# Design review: a nanobody against a Verrucomicrobiota peptidase C-terminal domain protein

The starting design is a 121-residue nanobody that sits across strands and a loop of its target, a peptidase C-terminal archaeal/bacterial domain-containing protein from a Verrucomicrobiota bacterium.

Target: MREDYWGGDLGSGEKKAVRQQLFKGNEYWFWLGTEVDKAKVSVHVYDSDGKLAEEPDSWEKGHFAAAHVIPKATGSYFIIVSVEQSPEERTHWALVYGFR

Starting design: QVQLQESGGGLEQPGGSLRLSCATSGVTFDIFSIGWYRQAPGKQRELVATFILGGNAEYADFVEGRFTISRDNAKNTVYLQMNGLRPEDTAVYYCHAELMNPVSGIIRAYWGQGTQVTVSS

The predicted pose of the binder on its target:
Amino acid sequence: MREDYWGGDLGSGEKKAVRQQLFKGNEYWFWLGTEVDKAKVSVHVYDSDGKLAEEPDSWEKGHFAAAHVIPKATGSYFIIVSVEQSPEERTHWALVYGFR
Amino acid sequence: QVQLQESGGGLEQPGGSLRLSCATSGVTFDIFSIGWYRQAPGKQRELVATFILGGNAEYADFVEGRFTISRDNAKNTVYLQMNGLRPEDTAVYYCHAELMNPVSGIIRAYWGQGTQVTVSS
């Protein structure tokens, strides 16, 4: 499996950073999801300077979320995966991305 | 063991100033964020100001340019300079850090014990 898919588990209120090289000139989407229907998740993308790098059409809807990124510079970005709230002690999540 | 120790709180008059300090120790992981939250009686804890990664400071809207967060890496200390104090700034101020494990990427949060700021009317 290549670097276009990540998975793991997190407890409620926990976060994980995924580091990814992104290239100026490409348009990226990151999709985060869990099969736990009542969980609430979020995904946010920061550049290496700590600035939020996502576009305003990024969204969160319960157990799914997405971040839209059009990088202003080629470099390392931090994709922050969060399980905000969940009925499960540990919530399995998956993150995928696509670009054009 | 990670420790965050606040100091600098106290009693002040409206329009006055205070400088809060947060000394950090035991930090062996990368800092994802470090800054200040506050909690007034009967209210939820709220962000005041923070640094994210090595980047720019972020401030809550209510700060309105009155507070400045700064950092002295040689002293492992983060400061909050509070000017133009108002009675509604009365709260316990907490140092807060999120540390990122460089291998797993897991981010853990740490809180100080808090320092009381009281602005009399």
């Amino acid at each position: 499996m290549r670097e276009d898919y990540w998975g793991g588990d997190l407890g409620s209120g926990e976060k994980k950073a995924v580091r990814q090289q992104l290239f100026k000139g490409n348009e990226y989407w990151f999709w985060l999801g869990t099969e736990v229907d009542k969980a609430k998740v979020s995904v946010h993308v920061y550049d290496s300077d700590g600035k939020l790098a996502e576009e305003p059409d990024s969204w969160e809807k319960g157990h799914f979320a997405a971040a839209h990124v059009i990088p202003k510079a080629t470099g390392s970005y931090f994709i922050i995966v969060s399980v905000e709230q969940s009925p499960e002690e540990r919530t399995h999540w998956a993150l995928v991305y696509g670009f054009r | 063991q990670v420790q965050l120790q606040e100091s600098g709180g106290g009693l002040e008059q409206p329009g006055g100033s205070l400088r809060l300090s947060c000394a950090t120790s035991g930090v062996t992981f990368d800092i994802f964020s470090i800054g200040w939250y506050r909690q007034a009686p009967g209210k939820q804890r709220e962000l005041v100001a923070t640094f994210i990664l090595g980047g720019n400071a972020e401030y809550a809207d209510f700060v309105e340019g009155r507070f400045t967060i700064s950092r002295d890496n040689a002293k492992n200390t983060v400061y909050l300079q509070m000017n133009g104090l108002r009675p509604e700034d009365t709260a316990v101020y907490y140092c807060h850090a999120e540390l990122m494990n460089p291998v797993s990427g897991i981010i853990r949060a740490y809180w100080g014990q808090g320092t009381q700021v009281t602005v009399s009317s």

All structures and changes in binding described here are predicted, not measured. Numbering is sequential along each chain.

In CDR3, binder S104, G105 and I107 hydrogen-bond to target K16, A17 and K15, respectively. Binder I106 rests on target K16, I107 on K15 and I80, and M100 on A17 and F78, while E98 forms a salt bridge with K15. Binder F32 (CDR1), I52 and L53 (CDR2) cover target Y46, G50, F78 and I80, and binder G55 bonds to the backbone of target D49.

Each mutant is built on, and compared with, the best design so far, called the template.

## 1. F32S+L53I

The predicted interface after F32S+L53I is much less stable. In the template, binder F32 lies on target Y46 and I80, and binder L53 on target G50 and F78. The mutant has no reliable pose. Small, polar serine probably uncovers this hydrophobic patch, though isoleucine's different branching may contribute.

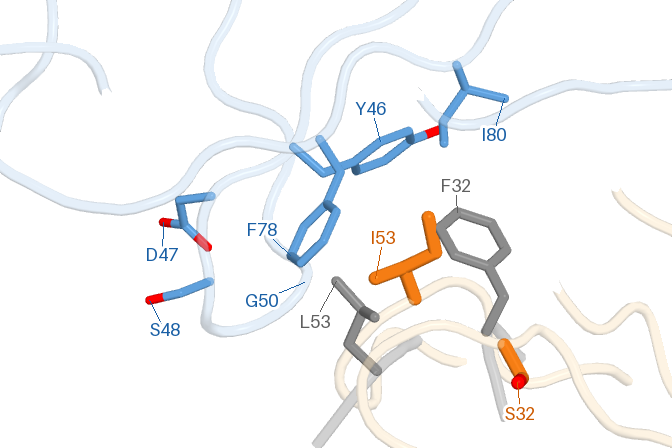
F32S and L53I near target Y46, G50, F78 and I80, with old side chains gray, new ones orange and target residues blue. Throughout, dashed lines are the polar contacts of just the one model drawn; the text counts only contacts that most of the models share.

## 2. G105D+I107E

For the complex, G105D+I107E is predicted to be strongly affinity-reducing. Both positions pair with the target backbone in the template, but the mutant cannot be placed with confidence. Glutamate may be a poor substitute for binder I107's nonpolar contact with target I80 and the stem of K15.

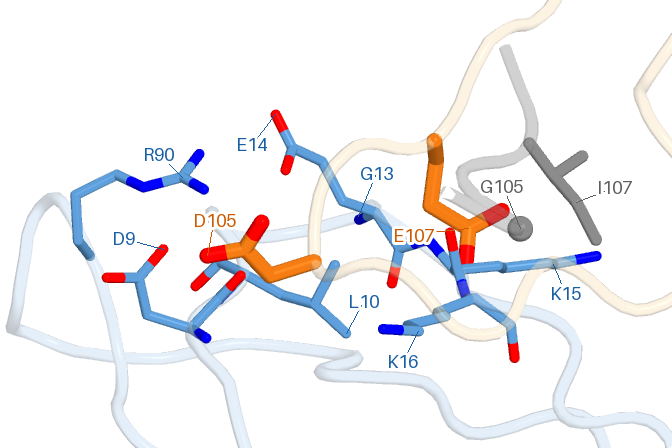
G105D and I107E laid onto the template's pose, near target E14, K15 and K16.

## 3. F32V+G55P+E98Y

Under F32V+G55P+E98Y, computed affinity goes down sharply, and no dependable pose emerges. Valine offers less cover for target Y46 and I80, proline constrains the backbone beside target D49, and tyrosine lacks the charge that pairs with target K15. Any of these could be responsible.

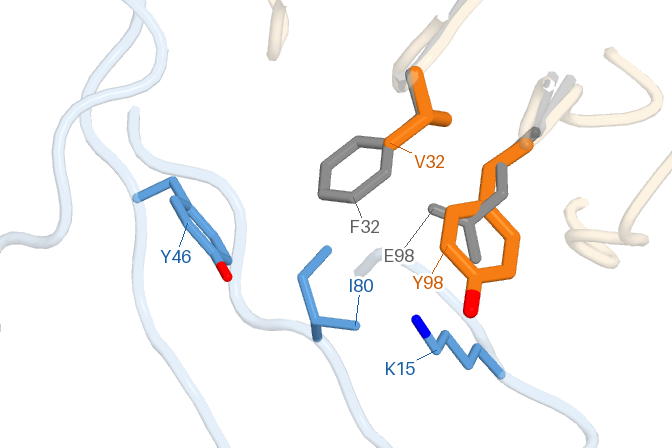
F32V and E98Y laid onto the template's pose, near target K15, Y46 and I80.

## 4. A57I+G105E

The A57I+G105E mutations boost predicted affinity. Binder E105 keeps glycine's backbone bond to target A17, packs against that residue and adds salt bridges to target K16 and R19. Binder position 57 has no steady contact before or after. Elsewhere, binder N56 engages target G50 and K51, while binder M100 leaves target A17 and F78. Charge pairing is the likeliest explanation, although an indirect effect of A57I is possible. This mutant becomes the template.

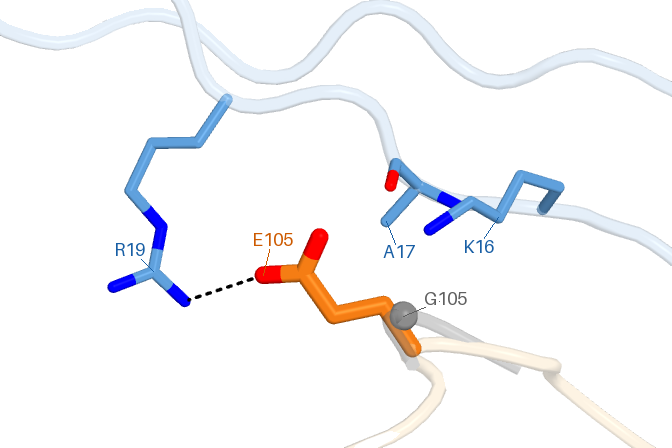
G105E with target K16, A17 and R19.

## 5. I106R+I107P

I106R+I107P may render the binder far less potent than the template, according to the prediction, which leaves its pose unresolved. Proline lacks an amide hydrogen and could disrupt binder I107's backbone pairing with target K15. Arginine puts a positive charge where binder I106 lay against target K16.

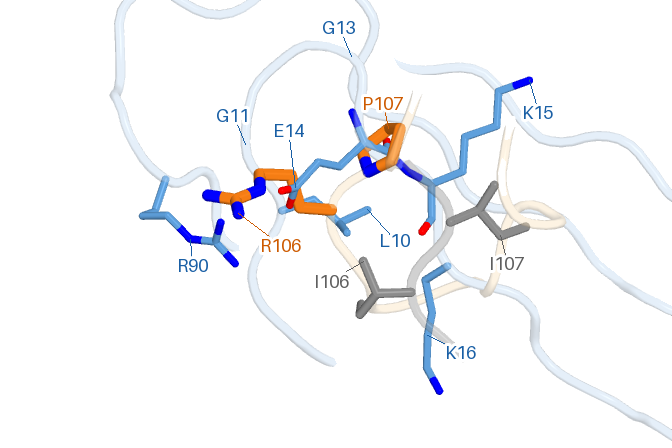
I106R and I107P laid onto the template's pose, near target L10, K15 and K16.

## 6. E98D+R108V

The model suggests that E98D+R108V leaves affinity far lower than before. In the template, binder E98 and R108 form salt bridges with target K15 and E14, respectively. Aspartate may be too short for the first, and valine cannot make the second, but there is no trustworthy pose to check.

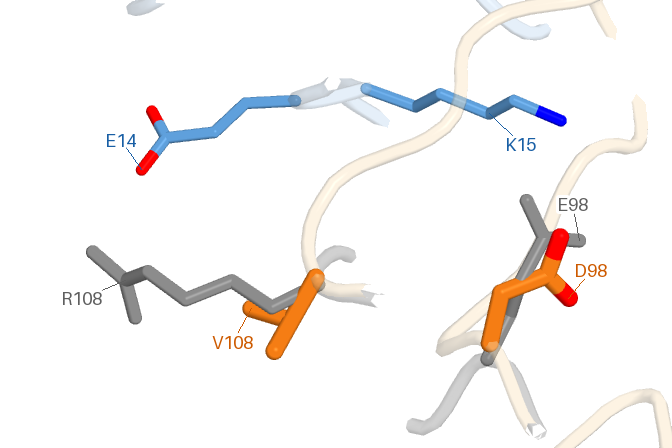
E98D and R108V laid onto the template's pose, near target E14 and K15.

## 7. N56Y+E105D

The modelled interface after N56Y+E105D is much less stable, with no clear placement for the binder. Tyrosine may crowd target G50 and K51, where asparagine fits and hydrogen-bonds. Aspartate keeps the charge of binder E105 but may fall short of target K16 and R19.

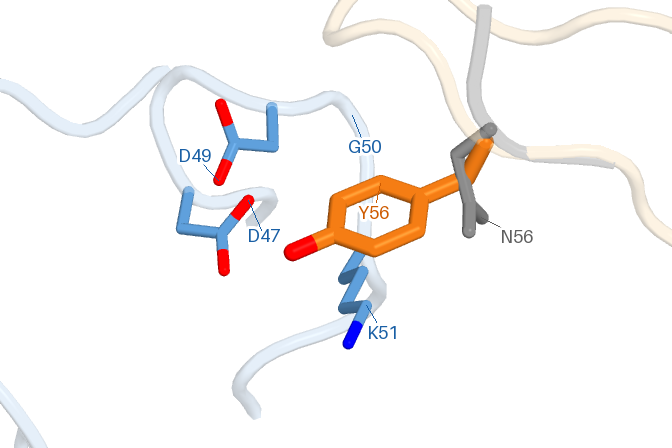
N56Y laid onto the template's pose, near target D49, G50 and K51.

## 8. G54L+G55K+S104T

For the complex, G54L+G55K+S104T is predicted to be affinity-enhancing. Both template glycines only graze target D49. Binder K55 now lies against D49 and hydrogen-bonds to the backbone of target S48, while binder N56 gains a backbone bond to D49. Binder L54 makes no steady contact, and T104 keeps serine's bond to target K16. A closer fit to the acidic loop probably explains the gain. All three mutations carry forward.

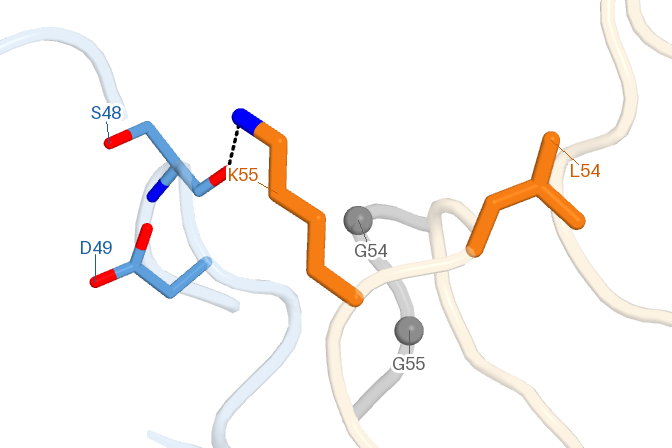
G54L and G55K with target S48 and D49.

## 9. L53D+N56F

Under L53D+N56F, expected affinity goes down steeply, and the pose becomes uncertain. Aspartate brings a charge to leucine's place on target F78, near the acidic loop. Phenylalanine cannot reproduce binder N56's side-chain bond to the backbone of target G50. Either mismatch could be costly.

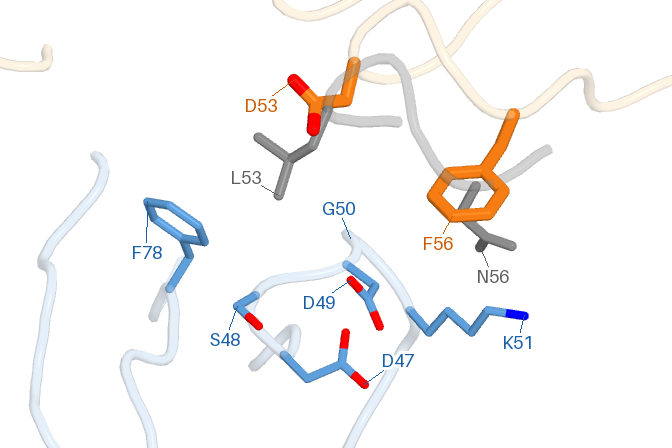
L53D and N56F with target D49, G50, K51 and F78.

## 10. F29D+E58V

The F29D+E58V mutations boost computed affinity. Neither binder position 29, in CDR1, nor 58, in CDR2, touches the target steadily before or after, so the contacts do not explain the result. Both mutations join the template.

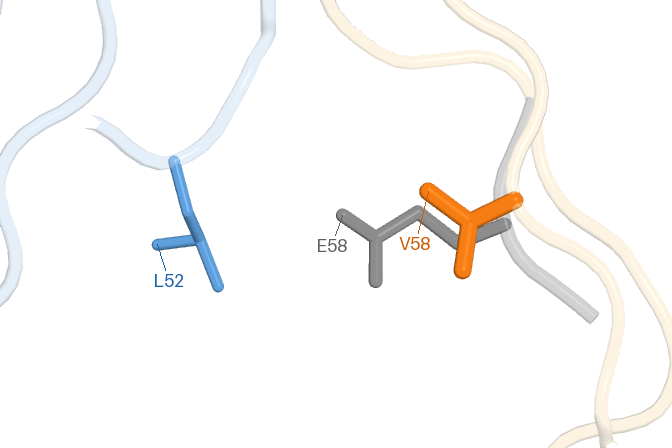
E58V with target L52.

## 11. F32Y+L53H+I106Q

F32Y+L53H+I106Q is predicted to render the binder much less potent at binding. Each mutation adds polarity to a packing residue: binder F32 on target Y46 and I80, L53 on target S48, G50 and F78, and I106 on target K16. Weaker hydrophobic contact is plausible, though the mutant yields no convincing pose.

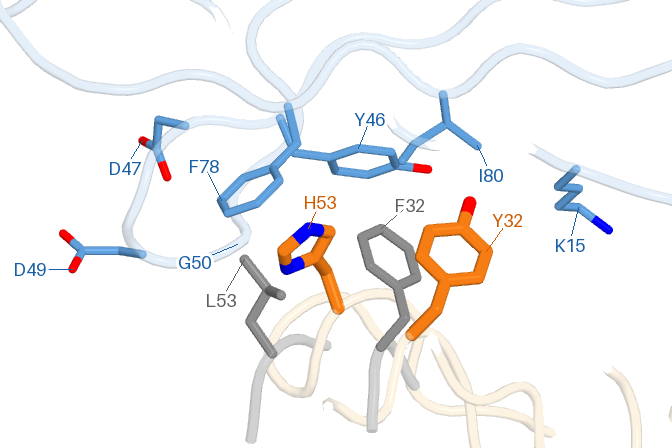
F32Y and L53H with target Y46, G50, F78 and I80.

## 12. L53R+N56F

The model suggests that L53R+N56F leaves affinity much lower than before. Binder R53 still reaches target G50 and F78, and binder F56 still rests on target G50 and K51. However, position 56 loses its hydrogen bonds to target D49 and G50, binder K55 loses its bond to target S48, and binder I106 leaves target K16. Packing alone seems insufficient to hold this loop.

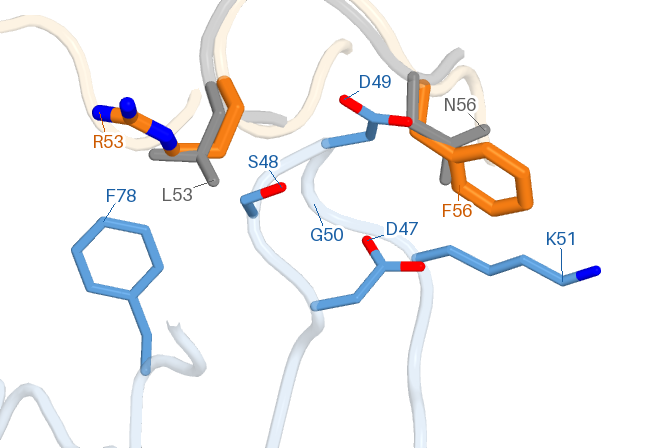
L53R and N56F with target D49, G50, K51 and F78.

## 13. I52T+L53I+T104I

The computed interface after I52T+L53I+T104I is far less stable. Binder T52 gives up target Y46 and only brushes G50. Binder I53 picks up Y46, but F32 loses it, and binder K55 and N56 loosen their hold on the loop. Binder I104 keeps the bond to target K16, and I106 gains target L10. Disturbed packing around Y46 may outweigh the new contacts.

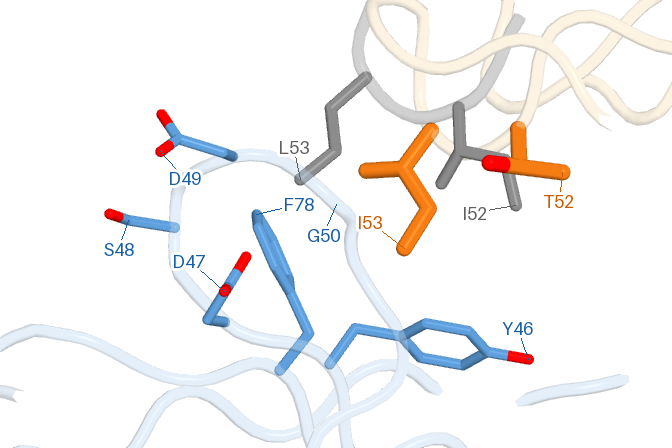
I52T and L53I with target Y46, G50 and F78.

## 14. E105I+I107F+R108V

For the complex, E105I+I107F+R108V is modelled as strongly affinity-reducing. Backbone pairing survives, binder F107 adds contact with target A17 and I80, and binder I106 reaches target L10. But the salt bridges from binder E105 to target K16 and from R108 to target E14 disappear. Extra nonpolar contact apparently does not compensate.

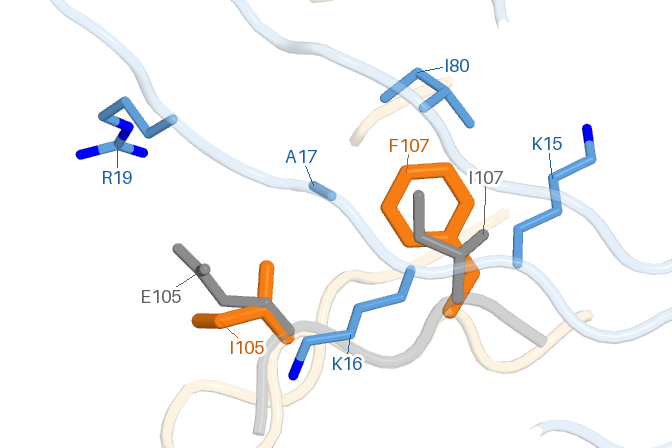
E105I and I107F with target K15, K16, A17, R19 and I80.

## 15. E98R+I107V

Under E98R+I107V, predicted affinity goes down sharply. Binder R98 places a positive charge beside target K15, where glutamate made a salt bridge. Binder V107 keeps its backbone bond to K15 and adds target A17. Repulsion is the likelier cause, though neighbours also shift: binder I106 leaves target K16, and binder K55 gains a salt bridge to target D49.

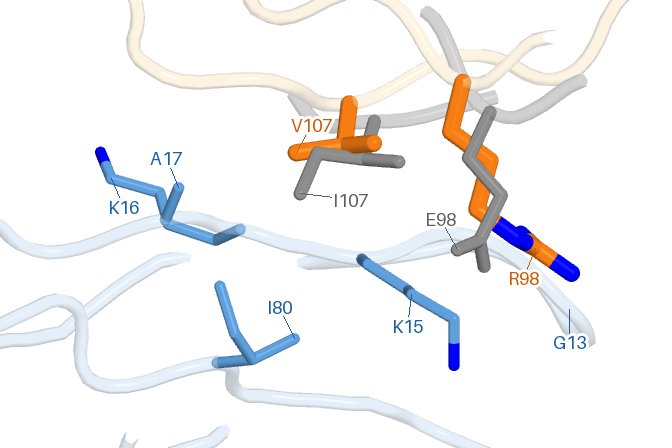
E98R and I107V with target K15, K16 and A17.

## 16. F32L+T104I

The F32L+T104I mutations severely compromise modelled affinity. Binder L32 retains target I80 but loses Y46, suggesting that the ring is needed to span both. Binder I104 barely reaches target K16, although it kept that bond in mutant 13, so isoleucine need not break it. Binder R108 also loses its salt bridge to target E14, while binder K55 gains one to target D49.

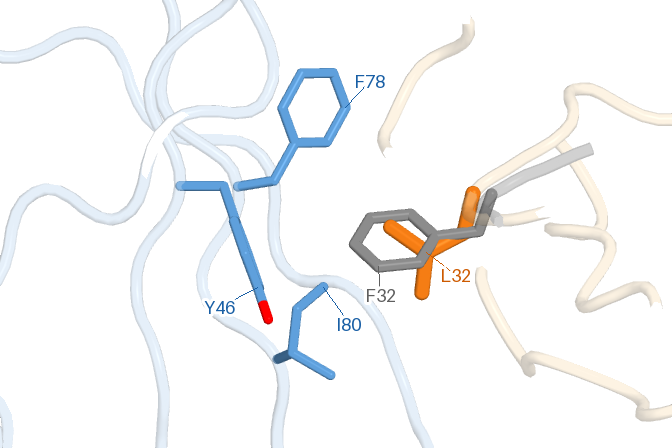
F32L with target Y46, F78 and I80.

## The resulting design and what the target wants

The best design is mutant 10, carrying F29D+G54L+G55K+A57I+E58V+S104T+G105E. It is predicted to bind far better than the start, and its interface is modelled with confidence.

Final design: QVQLQESGGGLEQPGGSLRLSCATSGVTDDIFSIGWYRQAPGKQRELVATFILLKNIVYADFVEGRFTISRDNAKNTVYLQMNGLRPEDTAVYYCHAELMNPVTEIIRAYWGQGTQVTVSS

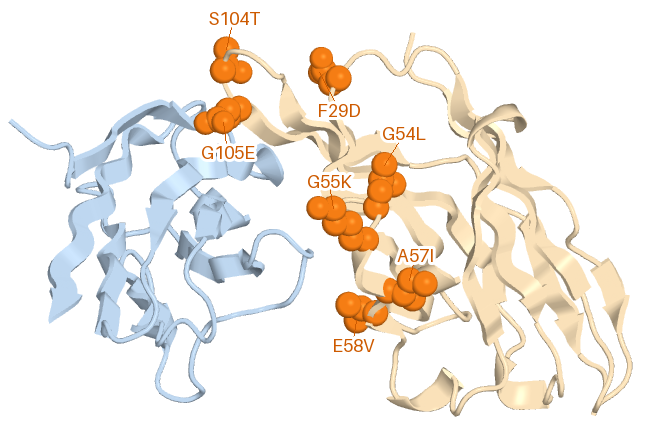
The final complex, with the target pale blue, the binder pale orange and side chains that differ from the start as orange spheres.

No mutation is tested alone, so preferences at individual positions are inferences.

Along the target's E14 to R19 strand, the predictions favor backbone pairing supported by complementary charges: glutamate at binder 98 and 105, and arginine at 108. Isoleucine suits binder 106 and 107, and serine or threonine suits 104.

Over target Y46, F78 and I80, they favor the hydrophobic binder residues F32, I52 and L53. At the target's S48 to K51 loop, they favor hydrogen-bond donors such as binder K55 and N56.

They disfavor smaller or more polar residues over the hydrophobic patch, aromatics at binder 56, proline where backbones pair, and shortening, neutralizing or reversing the charged side chains that face the strand.